The target is a response regulator from Fulvivirga.

Target sequence: MKDTPLILLVEDDDIDAFIVHTMLLKFCGNCNIIRLKNGAEATDYFKNNTNQRPSIVLLDLIMPRMDGKEFLSEMQKDGELSKLPIVILSSSSSFCDMQECEDKGVLKYFVKPLTPDISKEIIHLASVA

Starting binder sequence: MRTLRALGYLRFFSDRSRGSRAERLRAADAAARAILREAFGLSPRHPRFPRLRRKLTFAIFVD

All structures and binding effects described here are computed predictions, not measurements.

## Trial 1: L7Y

For L7Y, the predicted verdict on binding is neutral. The binder's L7, in helix 1, rests against the target's F18. Tyrosine keeps that contact and reaches the target's H21, forming a hydrogen bond. The extra bond brings no evident gain, and leucine stays.

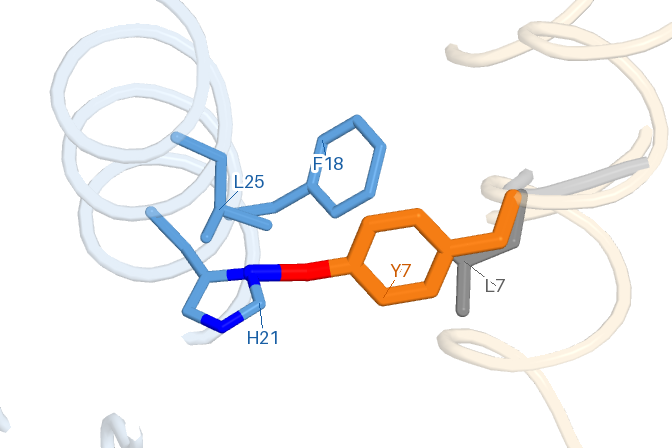
L7Y beside target F18, H21 and L25, with the old side chain gray, the new one orange and target residues blue. Here and below, any dashes link polar atoms that lie close in one sampled model; only those that persist from model to model count as bonds in the text.

## Trial 2: R51K/V62E

Introduced together, R51K/V62E lower the predicted affinity. The binder's R51, in helix 3, only grazes the target's D16, and lysine makes no lasting contact. In the binder's terminal loop, E62 keeps valine's backbone hydrogen bond to target K26 and its contact with P116, but loses M23. A carboxylate probably suits that nonpolar patch poorly, though either mutation could be responsible.

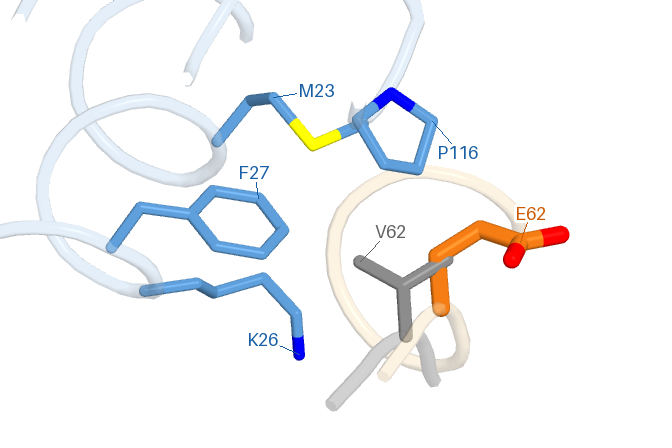
V62E near target M23, K26, F27 and P116.

## Trial 3: A6W/F40W

With A6W/F40W in place, predicted binding falls sharply. The binder's A6 touches target F18, while F40, in helix 2, lies across target D14, I15 and F18. Two tryptophans may overcrowd this shared surface, but the variant cannot be placed reliably, so its contacts are unknown.

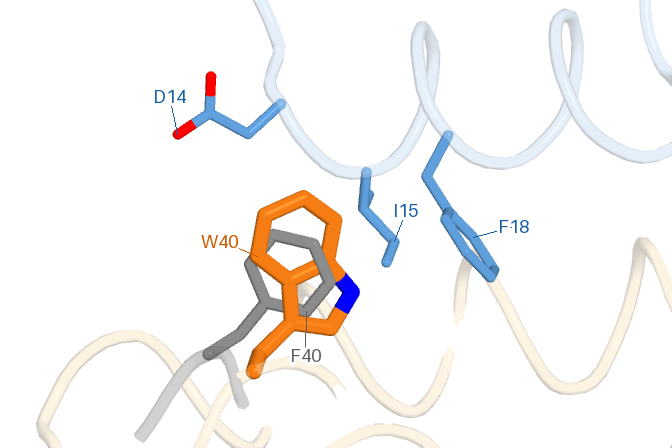
F40W with target D14, I15 and F18.

## Trial 4: L10M/L42F

Applied to the best design so far, L10M/L42F are predicted to disfavor binding strongly. The binder's L10 sits against target F18 and T22, and its loop residue L42 brushes target I15. Both replacements remain hydrophobic, so shape may be the problem, but there is no trustworthy model of the complex to check.

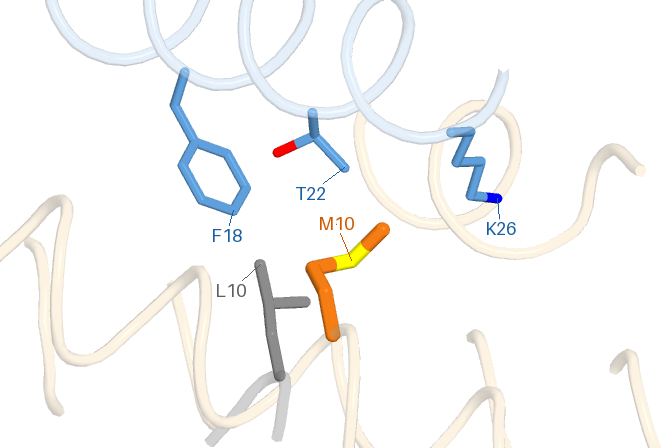
L10M with target F18, T22 and K26.

## Trial 5: K55D

Swap in K55D and the binder is predicted to bind more tightly. This is surprising, because K55, in helix 3, forms a salt bridge with target D16. Aspartate keeps the contact with target I19 but puts a like charge near D16.

The neighbors suggest an explanation: the binder's R51 now takes over the salt bridge, and its L42 settles against target I15. One turn from R51, aspartate may help position an arginine that lysine would have repelled. K55D is carried forward.

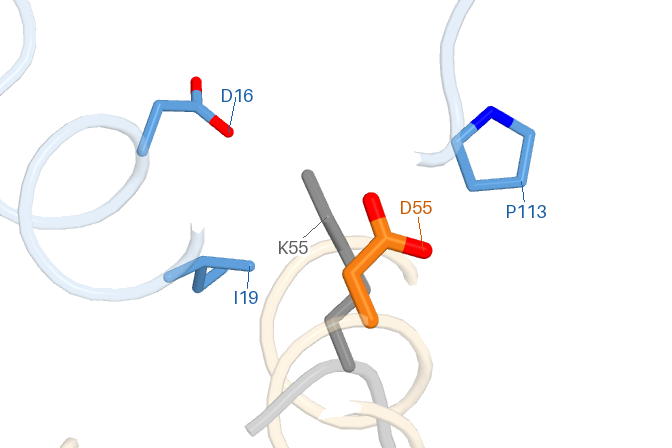
K55D beside target D16, I19 and P113.

## Trial 6: R2E/I60E

R2E/I60E are computed to weaken binding greatly, and the binding mode becomes uncertain. The binder's R2 pairs with target D14, so glutamate would plausibly turn attraction into repulsion. Its I60 bonds to target K26 through the backbone, which glutamate could also do in principle, but the two effects cannot be separated.

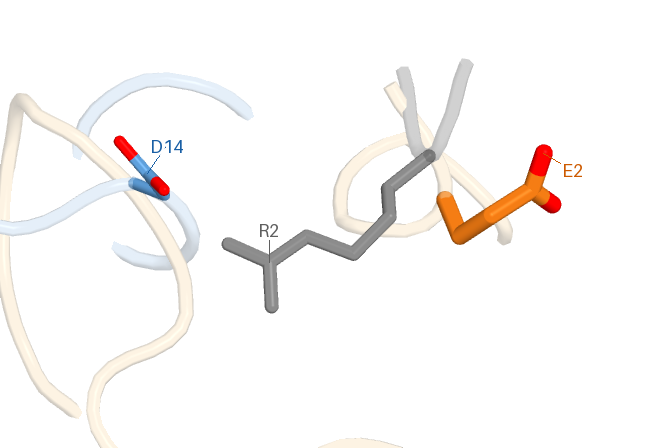
R2E near target D14, with the variant overlaid on the earlier design's pose.

## Trial 7: L56N/V62N

The predicted verdict on L56N/V62N is strongly unfavorable. The binder's L56, in helix 3, nestles against target F18 and I19. Its V62 covers target M23, F27 and P116 and bonds to K26 through the backbone. No dependable pose emerges, perhaps because polar amides make poor partners for two hydrophobic patches.

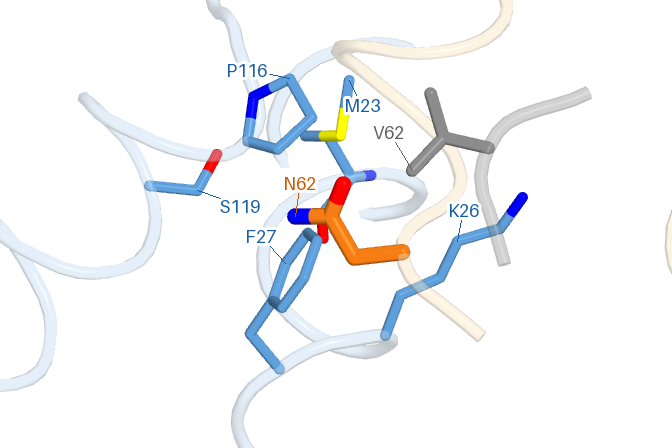
V62N near target M23, K26, F27 and P116, with the variant overlaid on the earlier design's pose.

## Trial 8: L7R/F58Y

Introducing L7R/F58Y leaves the predicted affinity about the same. Binder position 7 trades its contact with target F18 for a glancing approach to F18 and H21. In helix 3, Y58 keeps phenylalanine's contacts with target M23 and P116 and adds T115. The small loss and gain may cancel, or neither may matter. Neither mutation is kept here.

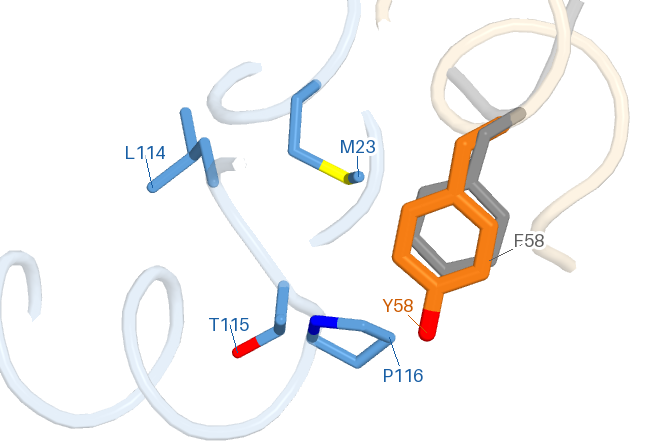
F58Y among target M23, L114, T115 and P116.

## Trial 9: S17A/L52Y

With S17A/L52Y in place, predicted binding rises. Binder position 17 lies in a loop and engages the target with neither side chain. In helix 3, Y52 preserves leucine's contact with target I15 while also leaning on D13 and hydrogen-bonding to it. A ring tipped with a hydroxyl suits this boundary between nonpolar and acidic surface, making it the likelier contributor, though it is not tested alone. Both mutations are carried forward.

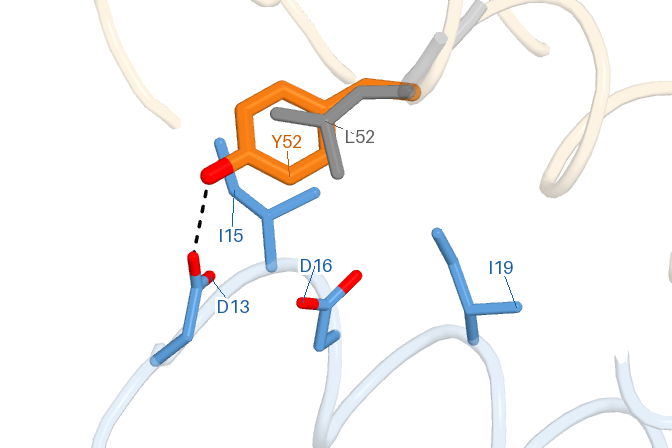
L52Y with target D13, I15, D16 and I19.

## Trial 10: L56M

Applied to the best design so far, L56M is neutral for predicted binding. Methionine meets the same target residues as leucine, F18 and I19. A flexible hydrophobe of similar size seems to fill the space equally well, and leucine is retained.

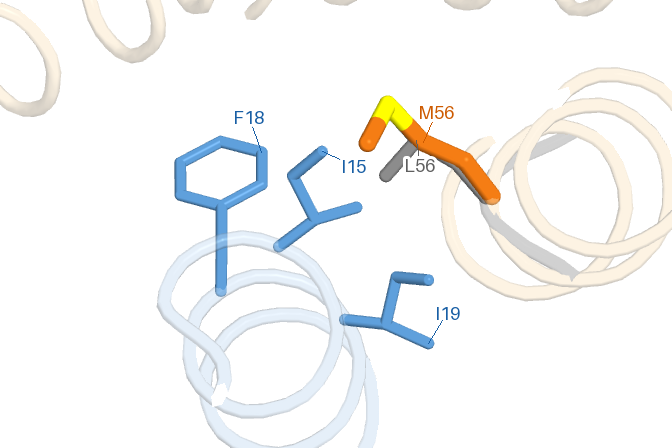
L56M beside target I15, F18 and I19.

## Trial 11: I35V/L42H

Swap in I35V/L42H and the expected result is a weaker binder. Binder position 35, in helix 2, still touches target F18, and position 42 still touches target I15. The contacts do not explain the decline, although smaller valine and more polar histidine may cover these hydrophobes less effectively.

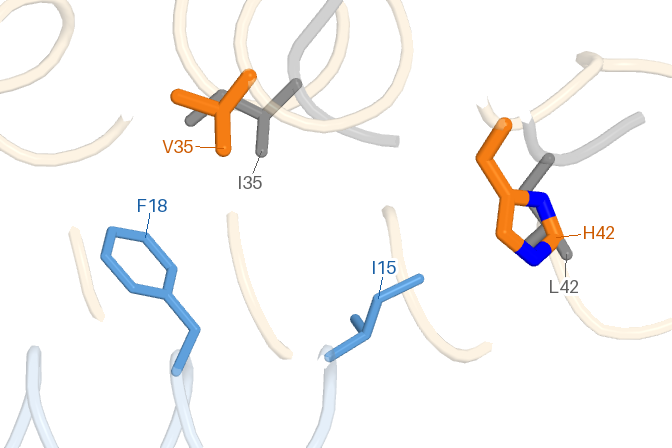
I35V and L42H with target I15 and F18.

## Trial 12: D55V/L56F

D55V/L56F are computed to weaken binding substantially. The binder's V55 still meets target I19, and F56 still meets F18 and I19, but their surroundings change. Binder R51 loses its salt bridge to target D16, Y52 no longer leans on D13, and A59 leaves T22. New backbone hydrogen bonds from binder F58 and F61 to target K26 do not compensate. The larger ring may displace helix 3, and removing the aspartate may release R51.

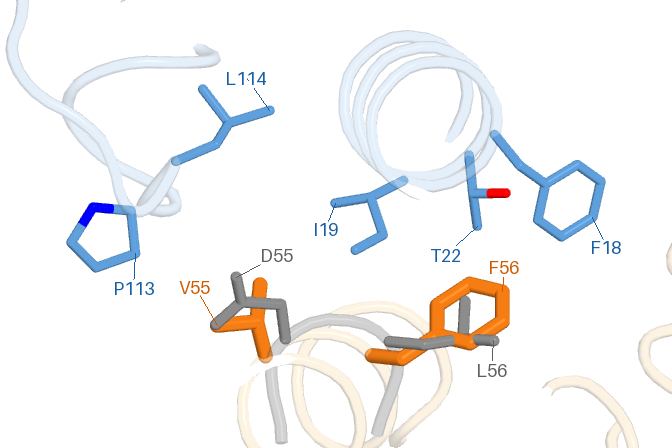
L56F and D55V near target F18, I19, T22 and P113.

## Trial 13: I35P/L56T

For I35P/L56T, the predicted verdict is heavily unfavorable, with no reliable placement on the target. Both original binder residues contact target F18, and L56 also contacts I19. Proline could disrupt helix 2, while threonine is shorter and more polar than the leucine or methionine that position 56 accommodates.

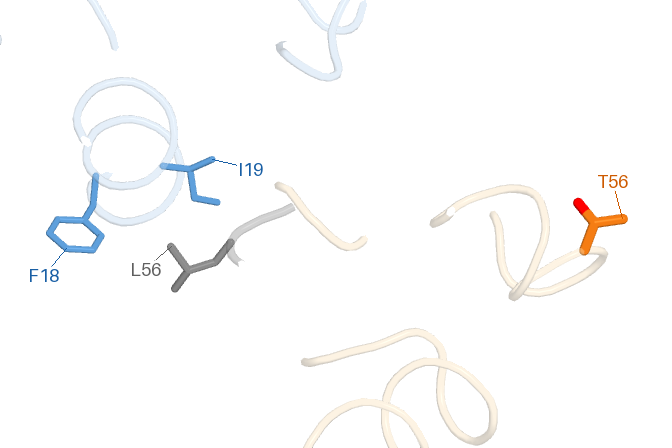
L56T near target F18 and I19, with the variant overlaid on the earlier design's pose.

## Trial 14: I35M/A59P

Introduced into the binder, I35M/A59P severely compromise the predicted affinity. The binder's M35 keeps the contact with target F18. Its P59 retains alanine's contacts with target T22 and M23 and adds I19, but the backbone hydrogen bonds from positions 59 and 60 to target K26 both disappear.

Binder F40 also leaves target D14, and L42 leaves I15. Binder D55 and V62 gain contacts with target P113 and K26, respectively, while R51 approaches the like-charged target K112. Such widespread shifts suggest that proline distorts helix 3, though methionine may contribute.

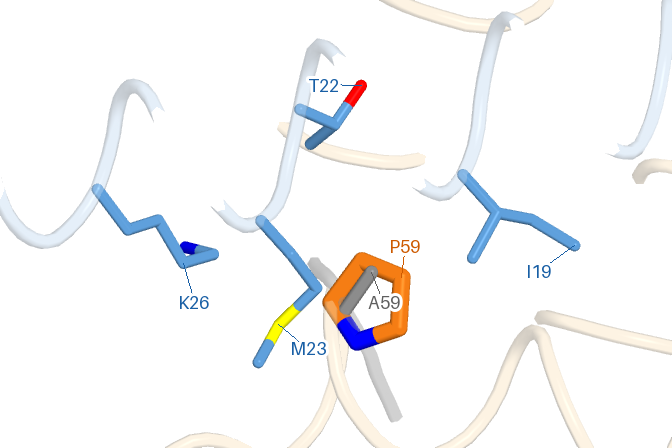
A59P with target I19, T22, M23 and K26.

## Trial 15: A17P/P47R

With A17P/P47R in place, predicted binding stays level. Both positions lie in binder loops and make no persistent contact with the target before or after, which probably explains the tolerance. Neither mutation is kept.

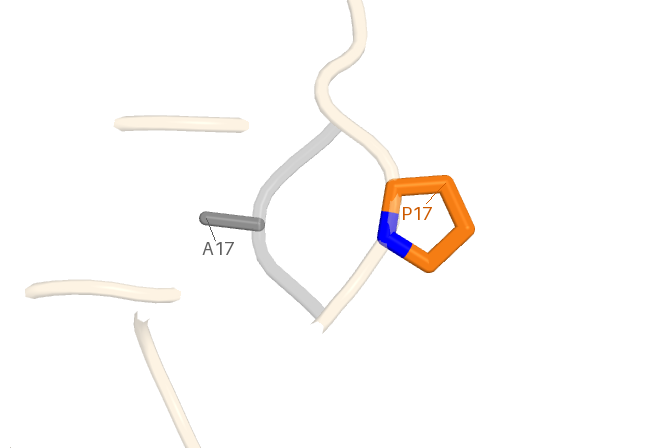
A17P, with the old binder overlaid on the new pose and no target residue close enough to draw.

## Trial 16: L7R/A27Q

Applied to the best design so far, L7R/A27Q are predicted to favor binding. The binder's R7 again gives up leucine's contact with target F18 and merely skims F18 and H21. Position 27, in helix 2, stays clear of the target as either residue. The contacts do not account for the gain, and since L7R also appeared in a neutral pair, it cannot simply be given the credit. Both mutations are carried forward.

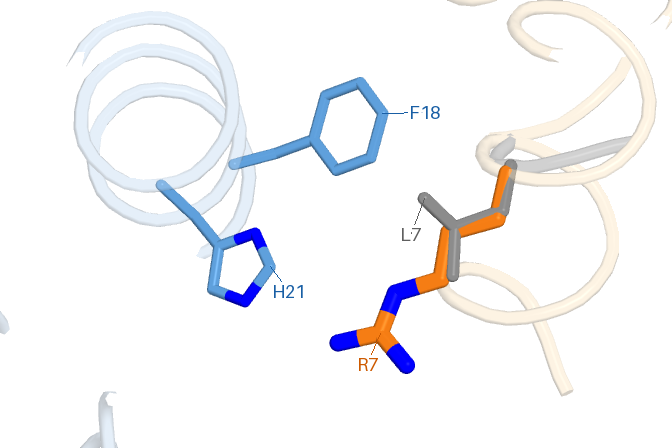
L7R beside target F18 and H21.

## Trial 17: R51V/I60V

Swap in R51V/I60V and the binder is predicted to bind less tightly. The binder's V60 preserves the backbone hydrogen bond to target K26, but V51 cannot replace arginine's salt bridge to target D16. Binder R48 now pairs with D16, and F58 gains target T115, yet binder D55 again sits close to D16's negative charge. Losing R51 is the likelier cause, consistent with its making that aspartate acceptable.

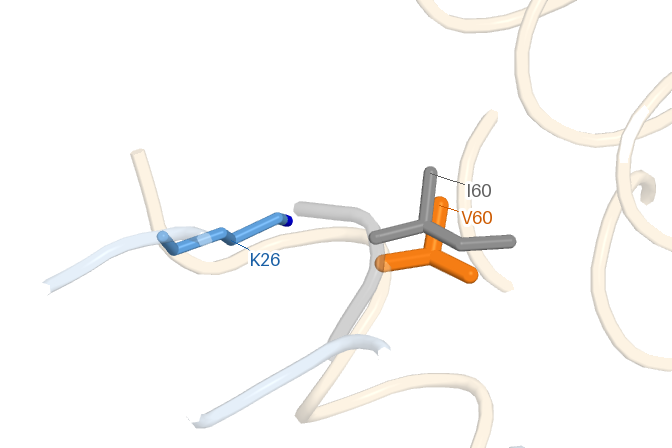
I60V beside target K26.

## What this target wants

The best design overall comes from trial 16 and carries L7R/S17A/A27Q/L52Y/K55D. It is predicted to bind far better than the starting design, with a confidently modelled interface.

Final binder sequence: MRTLRARGYLRFFSDRARGSRAERLRQADAAARAILREAFGLSPRHPRFPRYRRDLTFAIFVD

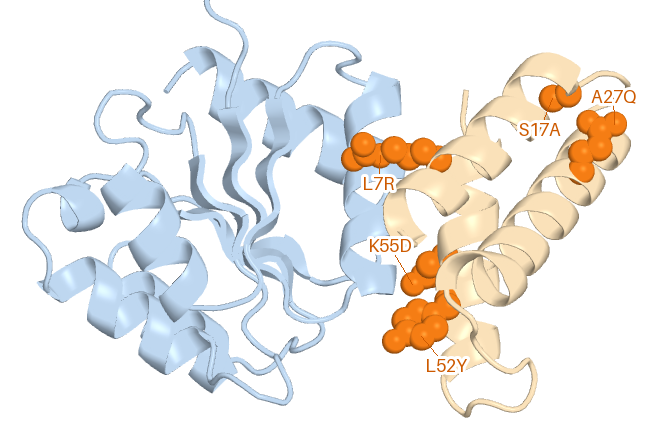
The final complex, with the target pale blue, the binder pale orange and side chains that differ from the start as orange spheres.

The predictions favor closely fitted hydrophobic side chains around the target's I15, F18 and I19. The binder's A6, I35, F40 and L56 surround F18, while L36, F40 and L42 cover I15. Position 56 accepts leucine or methionine. Further along, binder F58, A59 and V62 cover the target patch formed by T22, M23, F27 and P116, and the backbone at 59, 60 and 62 hydrogen-bonds to target K26.

At the target's acidic edge, the models favor arginines: binder R2 pairs with D14, R48 with D13 and R51 with D16. Tyrosine at binder position 52 spans target D13 and I15. Aspartate is preferred to lysine at 55, apparently in partnership with R51, so charges are best judged together with their neighbors.

The predictions argue against extra bulk around target F18, polar replacements at the hydrophobic contacts, prolines in the contacting helices, and removal of the paired arginines. These cautions all come from double mutations, so they apply less certainly to any single substitution.